The target was 2-C-methyl-D-erythritol 4-phosphate cytidylyltransferase from a Flavobacteriales bacterium.

Target sequence: MQDFVIIVAGGVGRRMGTALPKQFLEVEGRPVIHRTIDNFTKYNPSVKVVVVLHPEAVEIWQALCDHFPTSCAVEVALGGTERFYSVRNGLEKIKGDTGVVAVHDAVRPFADQGCIERCFSTAREFGNAIPVIPVIESLREISGDASQAVDRSDYRLVQTPQCFDVKLLKDAYAQEFDPSFTDDASVVERLGVKINLVEGNRENIKLTTKEDLSLASSIAQSWD

Starting minibinder sequence: NKEEDYEKMFEFFEEEDEEFSKMDPKMKKFFKKKFKKKLNHLENSGFDNNPDDMNPLEQDSFFRMMLPLFEHNMEKMEKEFEEFEEEEDQ

Predicted starting complex, target first:
């Protein structure tokens, strides 16, 4: 059974202008996106990788790969105006309906081997899996000017990779775009499919702020 | 100021790339001009590449990211420079 991963690197969507493309920055001497890919090739050296890029990022990507070879061959797809279309464009590079596909954020370089293995294994057996971690901070539900405490044990924080049977994910992304979609699981869930949760890892953060680079360096030193 | 920050970036490139450091001054000036245009295009397309908003660590990371892009384009810029000089000789 063939494993695939779609790396979504379109973090500079239509809300550009103020953020560095974090996936291309180096953490401990290796680009974030390369570290992200490495985790999947370490899990399965035969994994097929598709990277989805904003069209203006393709040249940057090519330059990075000339300087830092990828750990496997990588196919490039162009991103769309929404994450939904970017994932769908990545799926078009996957031929056939068999296998397991992960959808993963380029700026999550610290999904550990256990997390990746649990996601692929559960998706292979039960059709899908997404990694989650407990909510540690207290939560308030907001309603207009009011708020109330909620039981945080009823909630989980969602991460990637989100893994699915290839046919299932292709069927899900054949639906029309809906702004209420929050992640790949929500797209699949719209088909009436039960989403299976697996344990993620705390270090599997999405690098979104400049402070995250310092944290990323600390995590990378412990991993390397 | 933006022009001053670009000069810091090219100084970094000269320290990190021996071919650029040793390059003919006329060609070097042409490459700097062409690369500034590319950076302005990227900014207009939504990539924030303004060093003024960056602390020293972020600025170093940005210059390190831009160096491969600059090096990737050197052959293309060289061909453009040769064409430019041929047109001036006529």
């Amino acid at each position: 059974m063939q494993d695939f991963v779609i790396i979504v690197a379109g973090g500079v969507g239509r809300r550009m202008g103020t953020a560095l493309p974090k996936q291309f920055l180096e953490v401990e001497g290796r680009p974030v996106i390369h570290r992200t890919i490495d985790n999947f090739t370490k899990y399965n050296p035969s994994v097929k990788v598709v990277v989805v890029l904003h069209p203006e990022a393709v040249e940057i990507w090519q330059a990075l790969c000339d300087h830092f070879p990828t750990s496997c061959a990588v196919e490039v797809a162009l991103g769309g105006t929404e994450r939904f279309y970017s994932v769908r464009n990545g799926l078009e590079k996957i031929k056939g309906d068999t296998g397991v596909v992960a959808v993963h954020d380029a700026v999550r370089p610290f999904a550990d081997q256990g997390c990746i293995e649990r996601c692929f294994s559960t998706a292979r057996e039960f059709g899908n899996a997404i990694p989650v971690i407990p909510v540690i901070e207290s939560l308030r539900e907001i309603s207009g000017d009011a708020s109330q405490a909620v039981d945080r044990s009823d909630y989980r924080l969602v991460q990637t990779p989100q893994c699915f049977d290839v046919k299932l994910l292709k069927d899900a992304y054949a639906q029309e775009f809906d702004p209420s979609f929050t992640d790949d699981a929500s797209v699949v869930e719209r088909l009436g499919v039960k989403i299976n949760l697996v344990e993620g890892n705390r270090e599997n953060i999405k690098l979104t702020t400049k402070e995250d680079l310092s944290l990323a360096s600390s995590i990378a030193q412990s991993w390397d | 100021n933006k022009e001053e920050d670009y000069e810091k970036m090219f100084e970094f490139f000269e320290e990190e790339d021996e071919e650029f450091s040793k390059m003919d001054p006329k060609m070097k000036k042409f490459f700097k001009k062409k690369f500034k245009k590319k950076l302005n295009h990227l900014e207009n397309s939504g990539f924030d590449n303004n060093p003024d908003d960056m602390n020293p660590l972020e600025q170093d990371s940005f210059f390190r990211m831009m160096l491969p892009l600059f090096e990737h384009n050197m052959e293309k810029m060289e061909k453009e420079f040769e064409e430019f000089e041929e047109e001036e000789d006529q």

All structures and binding effects described here were predicted, and none was measured.

## Mutant 1: P68H

The binder's P68, in helix 4, rested against target A63 and H67. According to the prediction, the P68H mutant bound about as well as the starting design. The histidine touched only target H67. Elsewhere the binder gained hydrogen bonds to the target backbone at L20 and K210 and a salt bridge to K22, while its F47 and M65 lost some packing, so gains and losses may have cancelled. The starting design remained the template, meaning the best design so far, on which the next mutant was built.

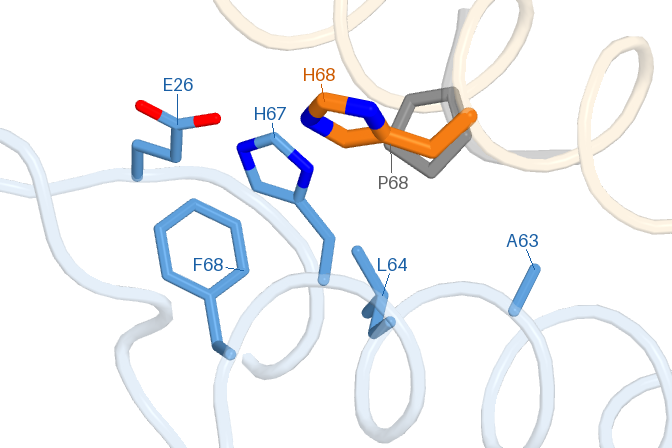
P68H near target E26, A63, L64, H67 and F68, with the old side chain gray, the new one orange and the target residues blue. Throughout, dashed lines are the polar contacts of just the one model drawn; the description keeps to bonds found in a majority of the models.

## Mutant 2: E58R

This mutation reversed the charge of binder E58, a helix 4 residue that lay against target K210. Modelled with the target, E58R was seemingly a weaker binder, and it was dropped. No reliable pose emerged, but repulsion between the arginine and the target lysine was a plausible cause.

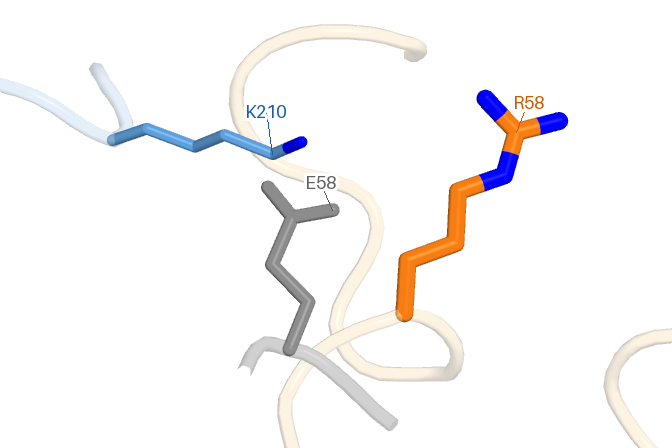
The binder's E58R mutation beside target K210.

## Mutant 3: K38Y

In helix 3, binder K38 formed a salt bridge with target E59. The prediction marked K38Y as probably a worse binder, so the lysine stayed. The mutant could not be placed on the target with confidence. Tyrosine has no positive charge to offer a glutamate, and losing that pairing was the likely cost.

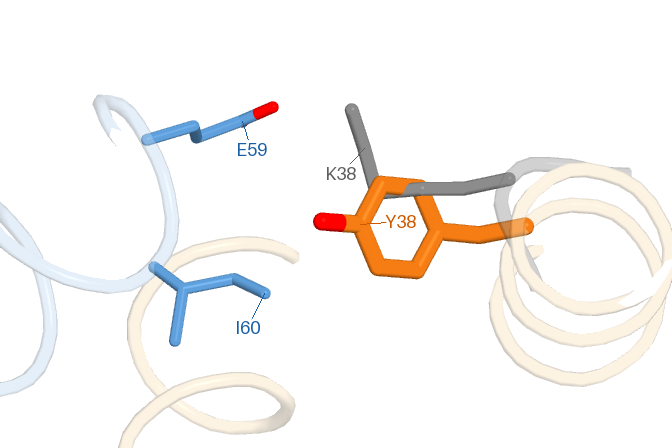
The K38Y mutation with target E59 and I60.

## Mutant 4: D48S

Binder D48 sat in the loop between helices 3 and 4, against target A19. The predicted consequence of D48S was stronger binding, and this mutant became the template. The serine only grazed target T18, so new contacts did not explain the gain. Removing a charge that is costly to shield from water may have helped.

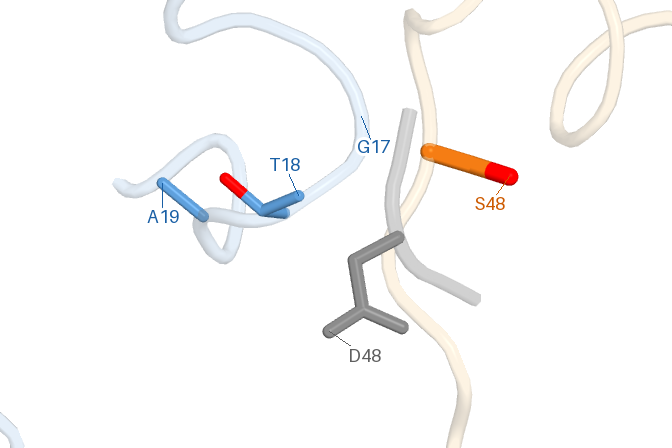
The D48S mutation alongside target G17, T18 and A19.

## Mutant 5: S61A

The binder's S61, in helix 4, made only glancing contact with target L25. According to the prediction, S61A bound far worse than the template, and it was discarded. Its bound arrangement was uncertain, and the serine's faint contact did not account for so large an effect in this template.

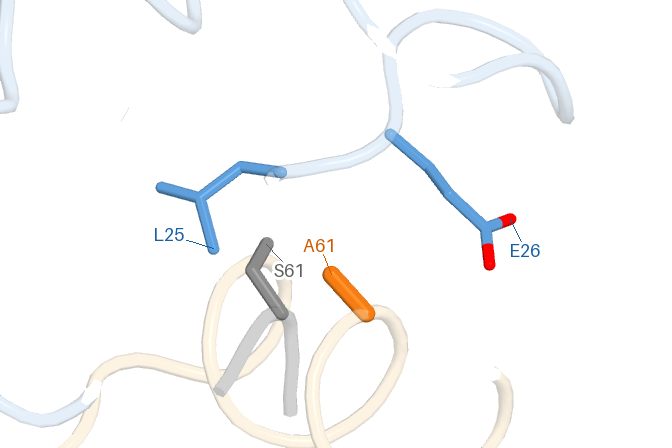
The S61A mutation next to target L25 and E26.

## Mutant 6: H41Y and H72L

Two binder histidines changed together. H41, in helix 3, hydrogen-bonded to target E56, while H72, in helix 4, lay against target E59 and A63 and hydrogen-bonded to D66. In the modelling, the double mutant appeared to be a much weaker binder, and neither mutation was kept. There was no trustworthy pose to inspect. Either change could have disrupted a hydrogen bond to an acidic side chain, and their effects could not be separated.

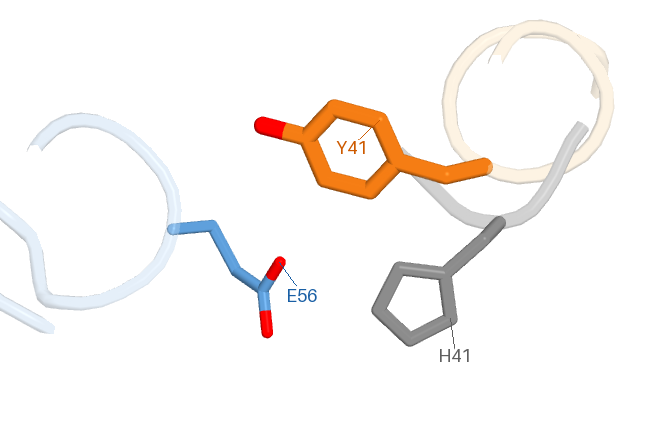
H41Y near target E56, with the mutant laid onto the earlier design's pose.

## Mutant 7: G46I and S48N

Binder G46, at the end of helix 3, just brushed target G17, and the loop residue S48 did the same to target T18. The pair G46I and S48N was computed to be a probable improvement and became the new template.

The isoleucine packed against target H54, E56 and A57, all of which the binder's F47 gave up. The asparagine lay along target G17 and T18 and hydrogen-bonded to the G17 backbone. Either the branched nonpolar side chain or the new hydrogen bond could have helped, and this mutant alone could not apportion the credit.

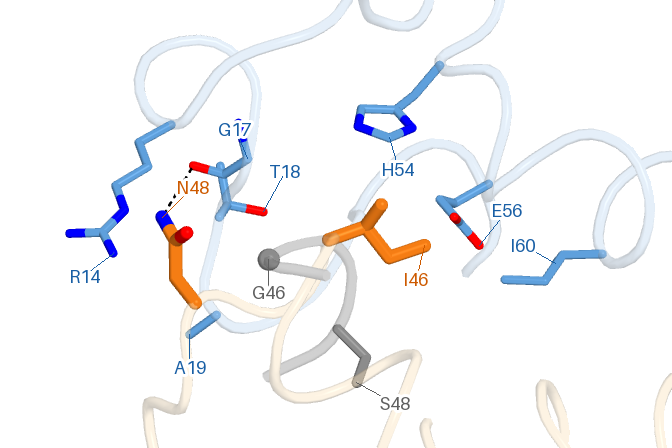
G46I and S48N among target residues including G17, T18, H54 and E56.

## Mutant 8: N50M and N73R

The binder's loop residue N50 had no lasting contact with the target, whereas N73, in helix 4, hydrogen-bonded to target E59. The predicted result of N50M with N73R was greatly weakened binding, so the template was unchanged. The complex could not be modelled with confidence. Arginine might look like a good partner for a glutamate, but it may have been too long for a spot where binder K38, L69 and H72 also converged. The methionine could equally have contributed.

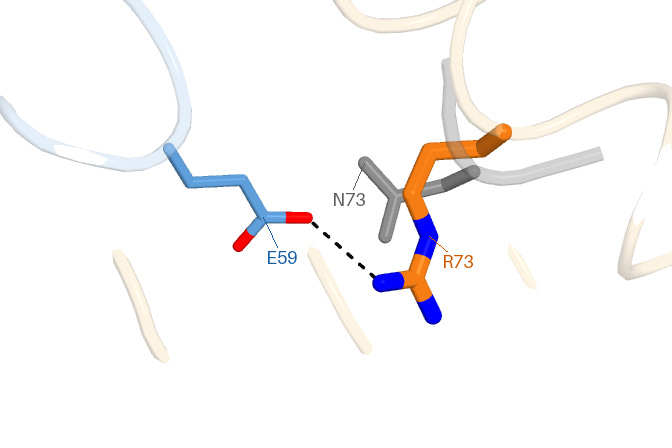
The N73R mutation with target E59.

## Mutant 9: E18P

Binder E18 lay in helix 2 and made no consistent contact with the target. By the prediction, E18P bound much as the template did, and it was not carried forward. The proline did not engage the target either. Proline often disturbs helices, but any such effect here apparently did not reach the interface.

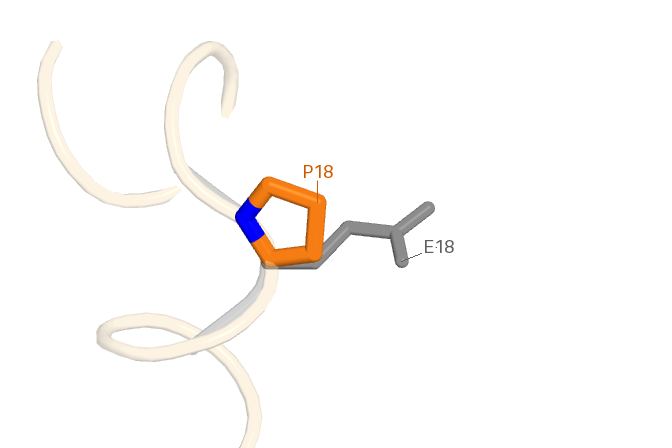
The E18P mutation, with no target residue close enough to be drawn.

## Mutant 10: K38E

Here a glutamate replaced the helix 3 lysine that paired with target E59. Modelled in the complex, K38E looked like a far weaker binder and was rejected. The new side chain found no stable partner, and binder H72 also lost its contact with target E59. Together with K38Y, this suggested that the salt bridge mattered, with repulsion between like charges probably adding to the penalty.

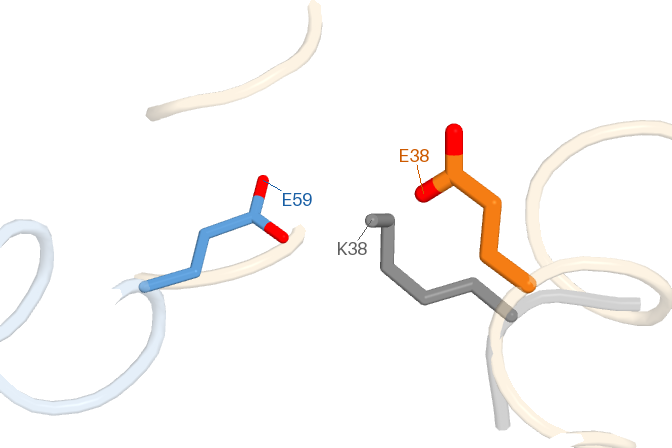
The K38E mutation with target E59.

## Mutant 11: M65W and H72L

Both positions were in the binder's helix 4. M65 sat on a nonpolar patch formed by target P21, F24 and L25, and H72 touched target E59, Q62 and A63 and hydrogen-bonded to D66. The computed verdict on M65W with H72L was probably a far worse binder, and the pair was dropped.

No dependable binding mode was found. A rigid tryptophan may not have fitted where the flexible methionine did. However, H72L was also part of mutant 6, so losing the histidine could have explained both results. Neither mutation was tried alone.

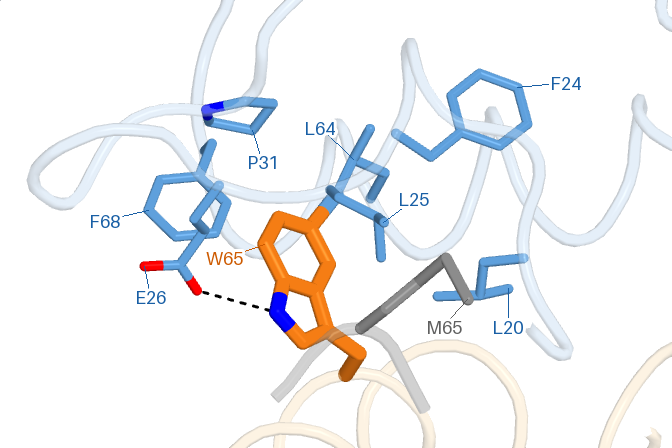
M65W amid target residues including L20, F24, L25 and L64.

## Mutant 12: N48H and E58Q

The binder's loop residue N48 touched target G17 and T18 and hydrogen-bonded to the G17 backbone, while E58 in helix 4 leaned on target K210. The expected consequence of N48H with E58Q was preserved binding, and the template stayed as it was.

The histidine scarcely reached target T18, and the glutamine kept the contact with target K210. Unless the two mutations offset each other, neither the hydrogen bond at binder position 48 nor the negative charge at 58 was essential. The trouble with E58R was then more likely its positive charge or bulk.

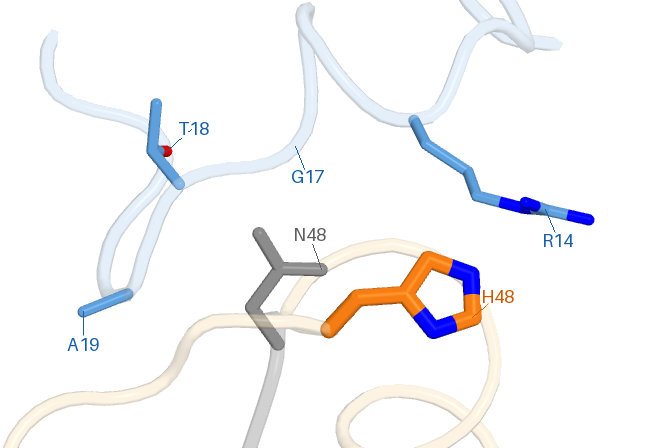
The N48H mutation near target R14, G17, T18 and A19.

## Mutant 13: P68H

P68H was now made in the template carrying I46 and N48, where the helix 4 proline still rested on target A63 and H67. According to the prediction, this mutant bound far better than the template, and it took over that role.

The histidine hydrogen-bonded to target E26 and packed against L64, H67 and F68, a mixed site that seemed to suit a flat ring with polar edges. Binder N55 gained a hydrogen bond to the backbone of target K210, and binder L57 met target L213 and S214, although binder L69 lost touch with target A63. Since the same mutation had been neutral in mutant 1, the changes at 46 and 48 may have seated the binder so that the ring could use this site.

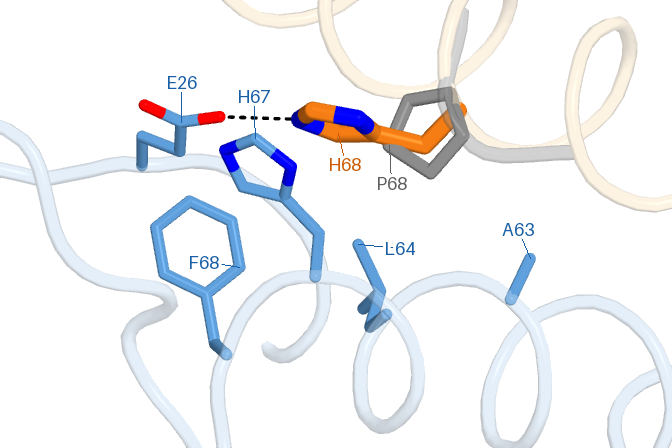
The P68H mutation with target E26, A63, L64, H67 and F68.

## Mutant 14: I46G

This mutation restored the glycine at the end of binder helix 3, removing the side chain that covered target H54, E56 and A57. As modelled, I46G was seemingly a much weaker binder, so the isoleucine was retained. The glycine only skimmed target A19, and a new contact between binder L42 and target I60 did not make up the difference. Because binder N48 stayed in place, this mutant isolated position 46 and suggested that its packing mattered greatly in this template.

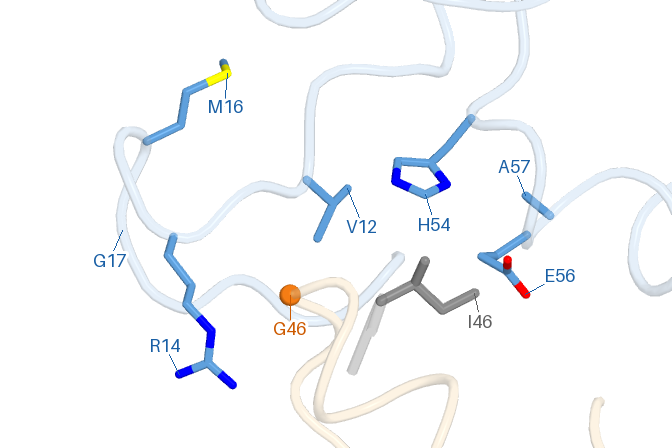
I46G with target residues including G17, H54, E56 and A57.

## Mutant 15: H41R

Binder H41, in helix 3, lay against target E56 and hydrogen-bonded to it. H41R came out of the prediction as probably a neutral change and was not adopted. The arginine formed a salt bridge with the same glutamate, apparently trading one polar interaction for another of similar worth.

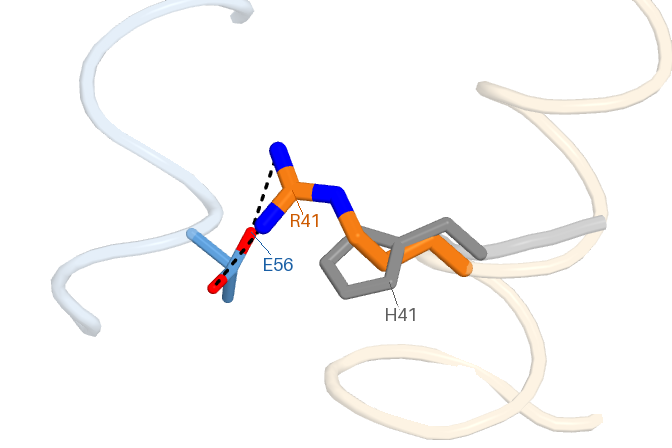
The H41R mutation beside target E56.

## Mutant 16: N40K

The neighbouring binder residue in helix 3, N40, had no persistent target contact. The predicted effect of N40K was to leave binding about the same, and the asparagine stayed. The lysine found no partner either, which suggested that extra positive charge on this helix did little unless it reached an acidic residue.

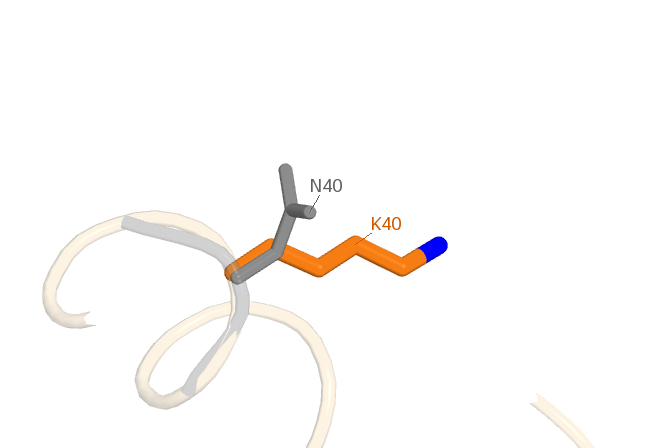
The N40K mutation, with no target residue near enough to show.

## Mutant 17: N55S and S61A

The binder's loop residue N55 hydrogen-bonded to the backbone of target K210. In helix 4, S61 by now packed against target L25 and hydrogen-bonded to the backbone of E26. According to the prediction, N55S with S61A bound about as well as the template, which was kept.

Both hydrogen bonds disappeared, but the new serine still touched target K210 and the alanine still touched L25. The contacts did not explain the contrast with mutant 5. The broader interface that came with binder H68 may have cushioned the change, or N55S may have compensated.

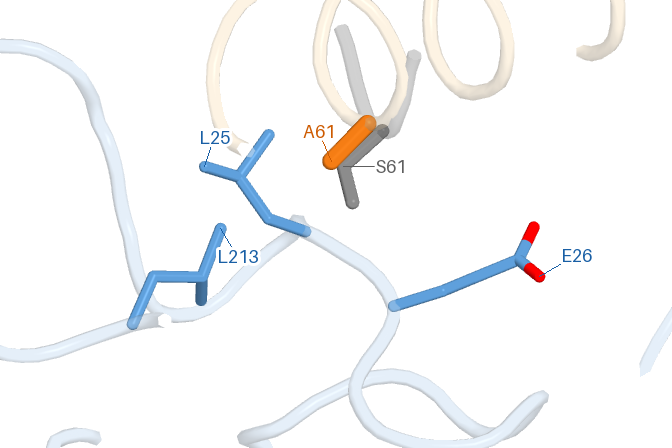
The S61A mutation near target L25, E26 and L213.

## Mutant 18: M54Q

Binder M54, in the loop before helix 4, lay against target L20. Modelled with the target, M54Q appeared to be a weaker binder and was set aside. The glutamine still touched that leucine, as binder F47 now did too, but binder D53 lost its backbone hydrogen bond to target K210 and binder L57 lost contact with target S214. A polar amide was probably a poorer match for leucine and may have shifted the loop.

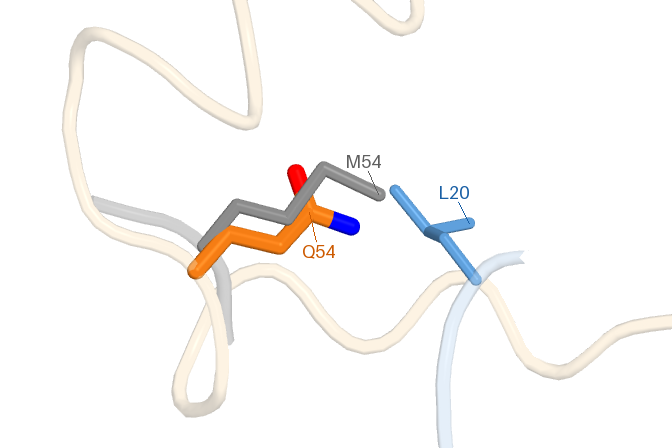
The M54Q mutation beside target L20.

## The final design and what the predictions favored

The best design was mutant 13, which differed from the start by G46I, D48N and P68H. It was predicted to bind far better than the starting design, with a confidently modelled interface.

Final sequence: NKEEDYEKMFEFFEEEDEEFSKMDPKMKKFFKKKFKKKLNHLENSIFNNNPDDMNPLEQDSFFRMMLHLFEHNMEKMEKEFEEFEEEEDQ

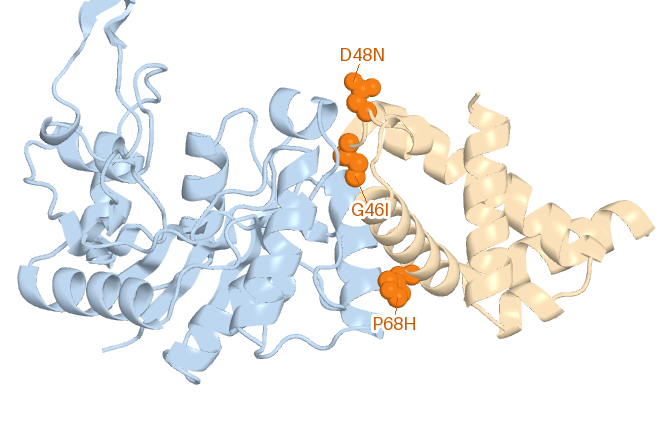
The whole final complex, with the target pale blue, the binder pale orange and the side chains that differ from the start as orange spheres.

Opposite the target's acidic E56, E59 and D66, the predictions favored positive or hydrogen-bonding side chains. The clearest case was lysine at binder position 38. Histidine and arginine served equally at 41, while the support for keeping binder H72 and N73 came only from double mutants.

For packing, they favored isoleucine at binder position 46 against target H54, E56 and A57, and methionine at 54 against target L20. Binder M65 covered target F24, L25 and I60, with binder F47 and L69 also meeting I60. Once I46 and N48 were present in the binder, histidine at 68 was strongly favored, reaching target E26, L64, H67 and F68. Binder position 48 did well with uncharged polar residues, and 58 appeared to accept glutamate or glutamine.

In the binder, the predictions argued against glutamate or tyrosine at 38, glycine at 46, glutamine at 54 and arginine at 58, and against the pairs H41Y with H72L, M65W with H72L, and N50M with N73R. Serine was the safer choice at 61, since alanine was tolerated there only alongside N55S in the final template.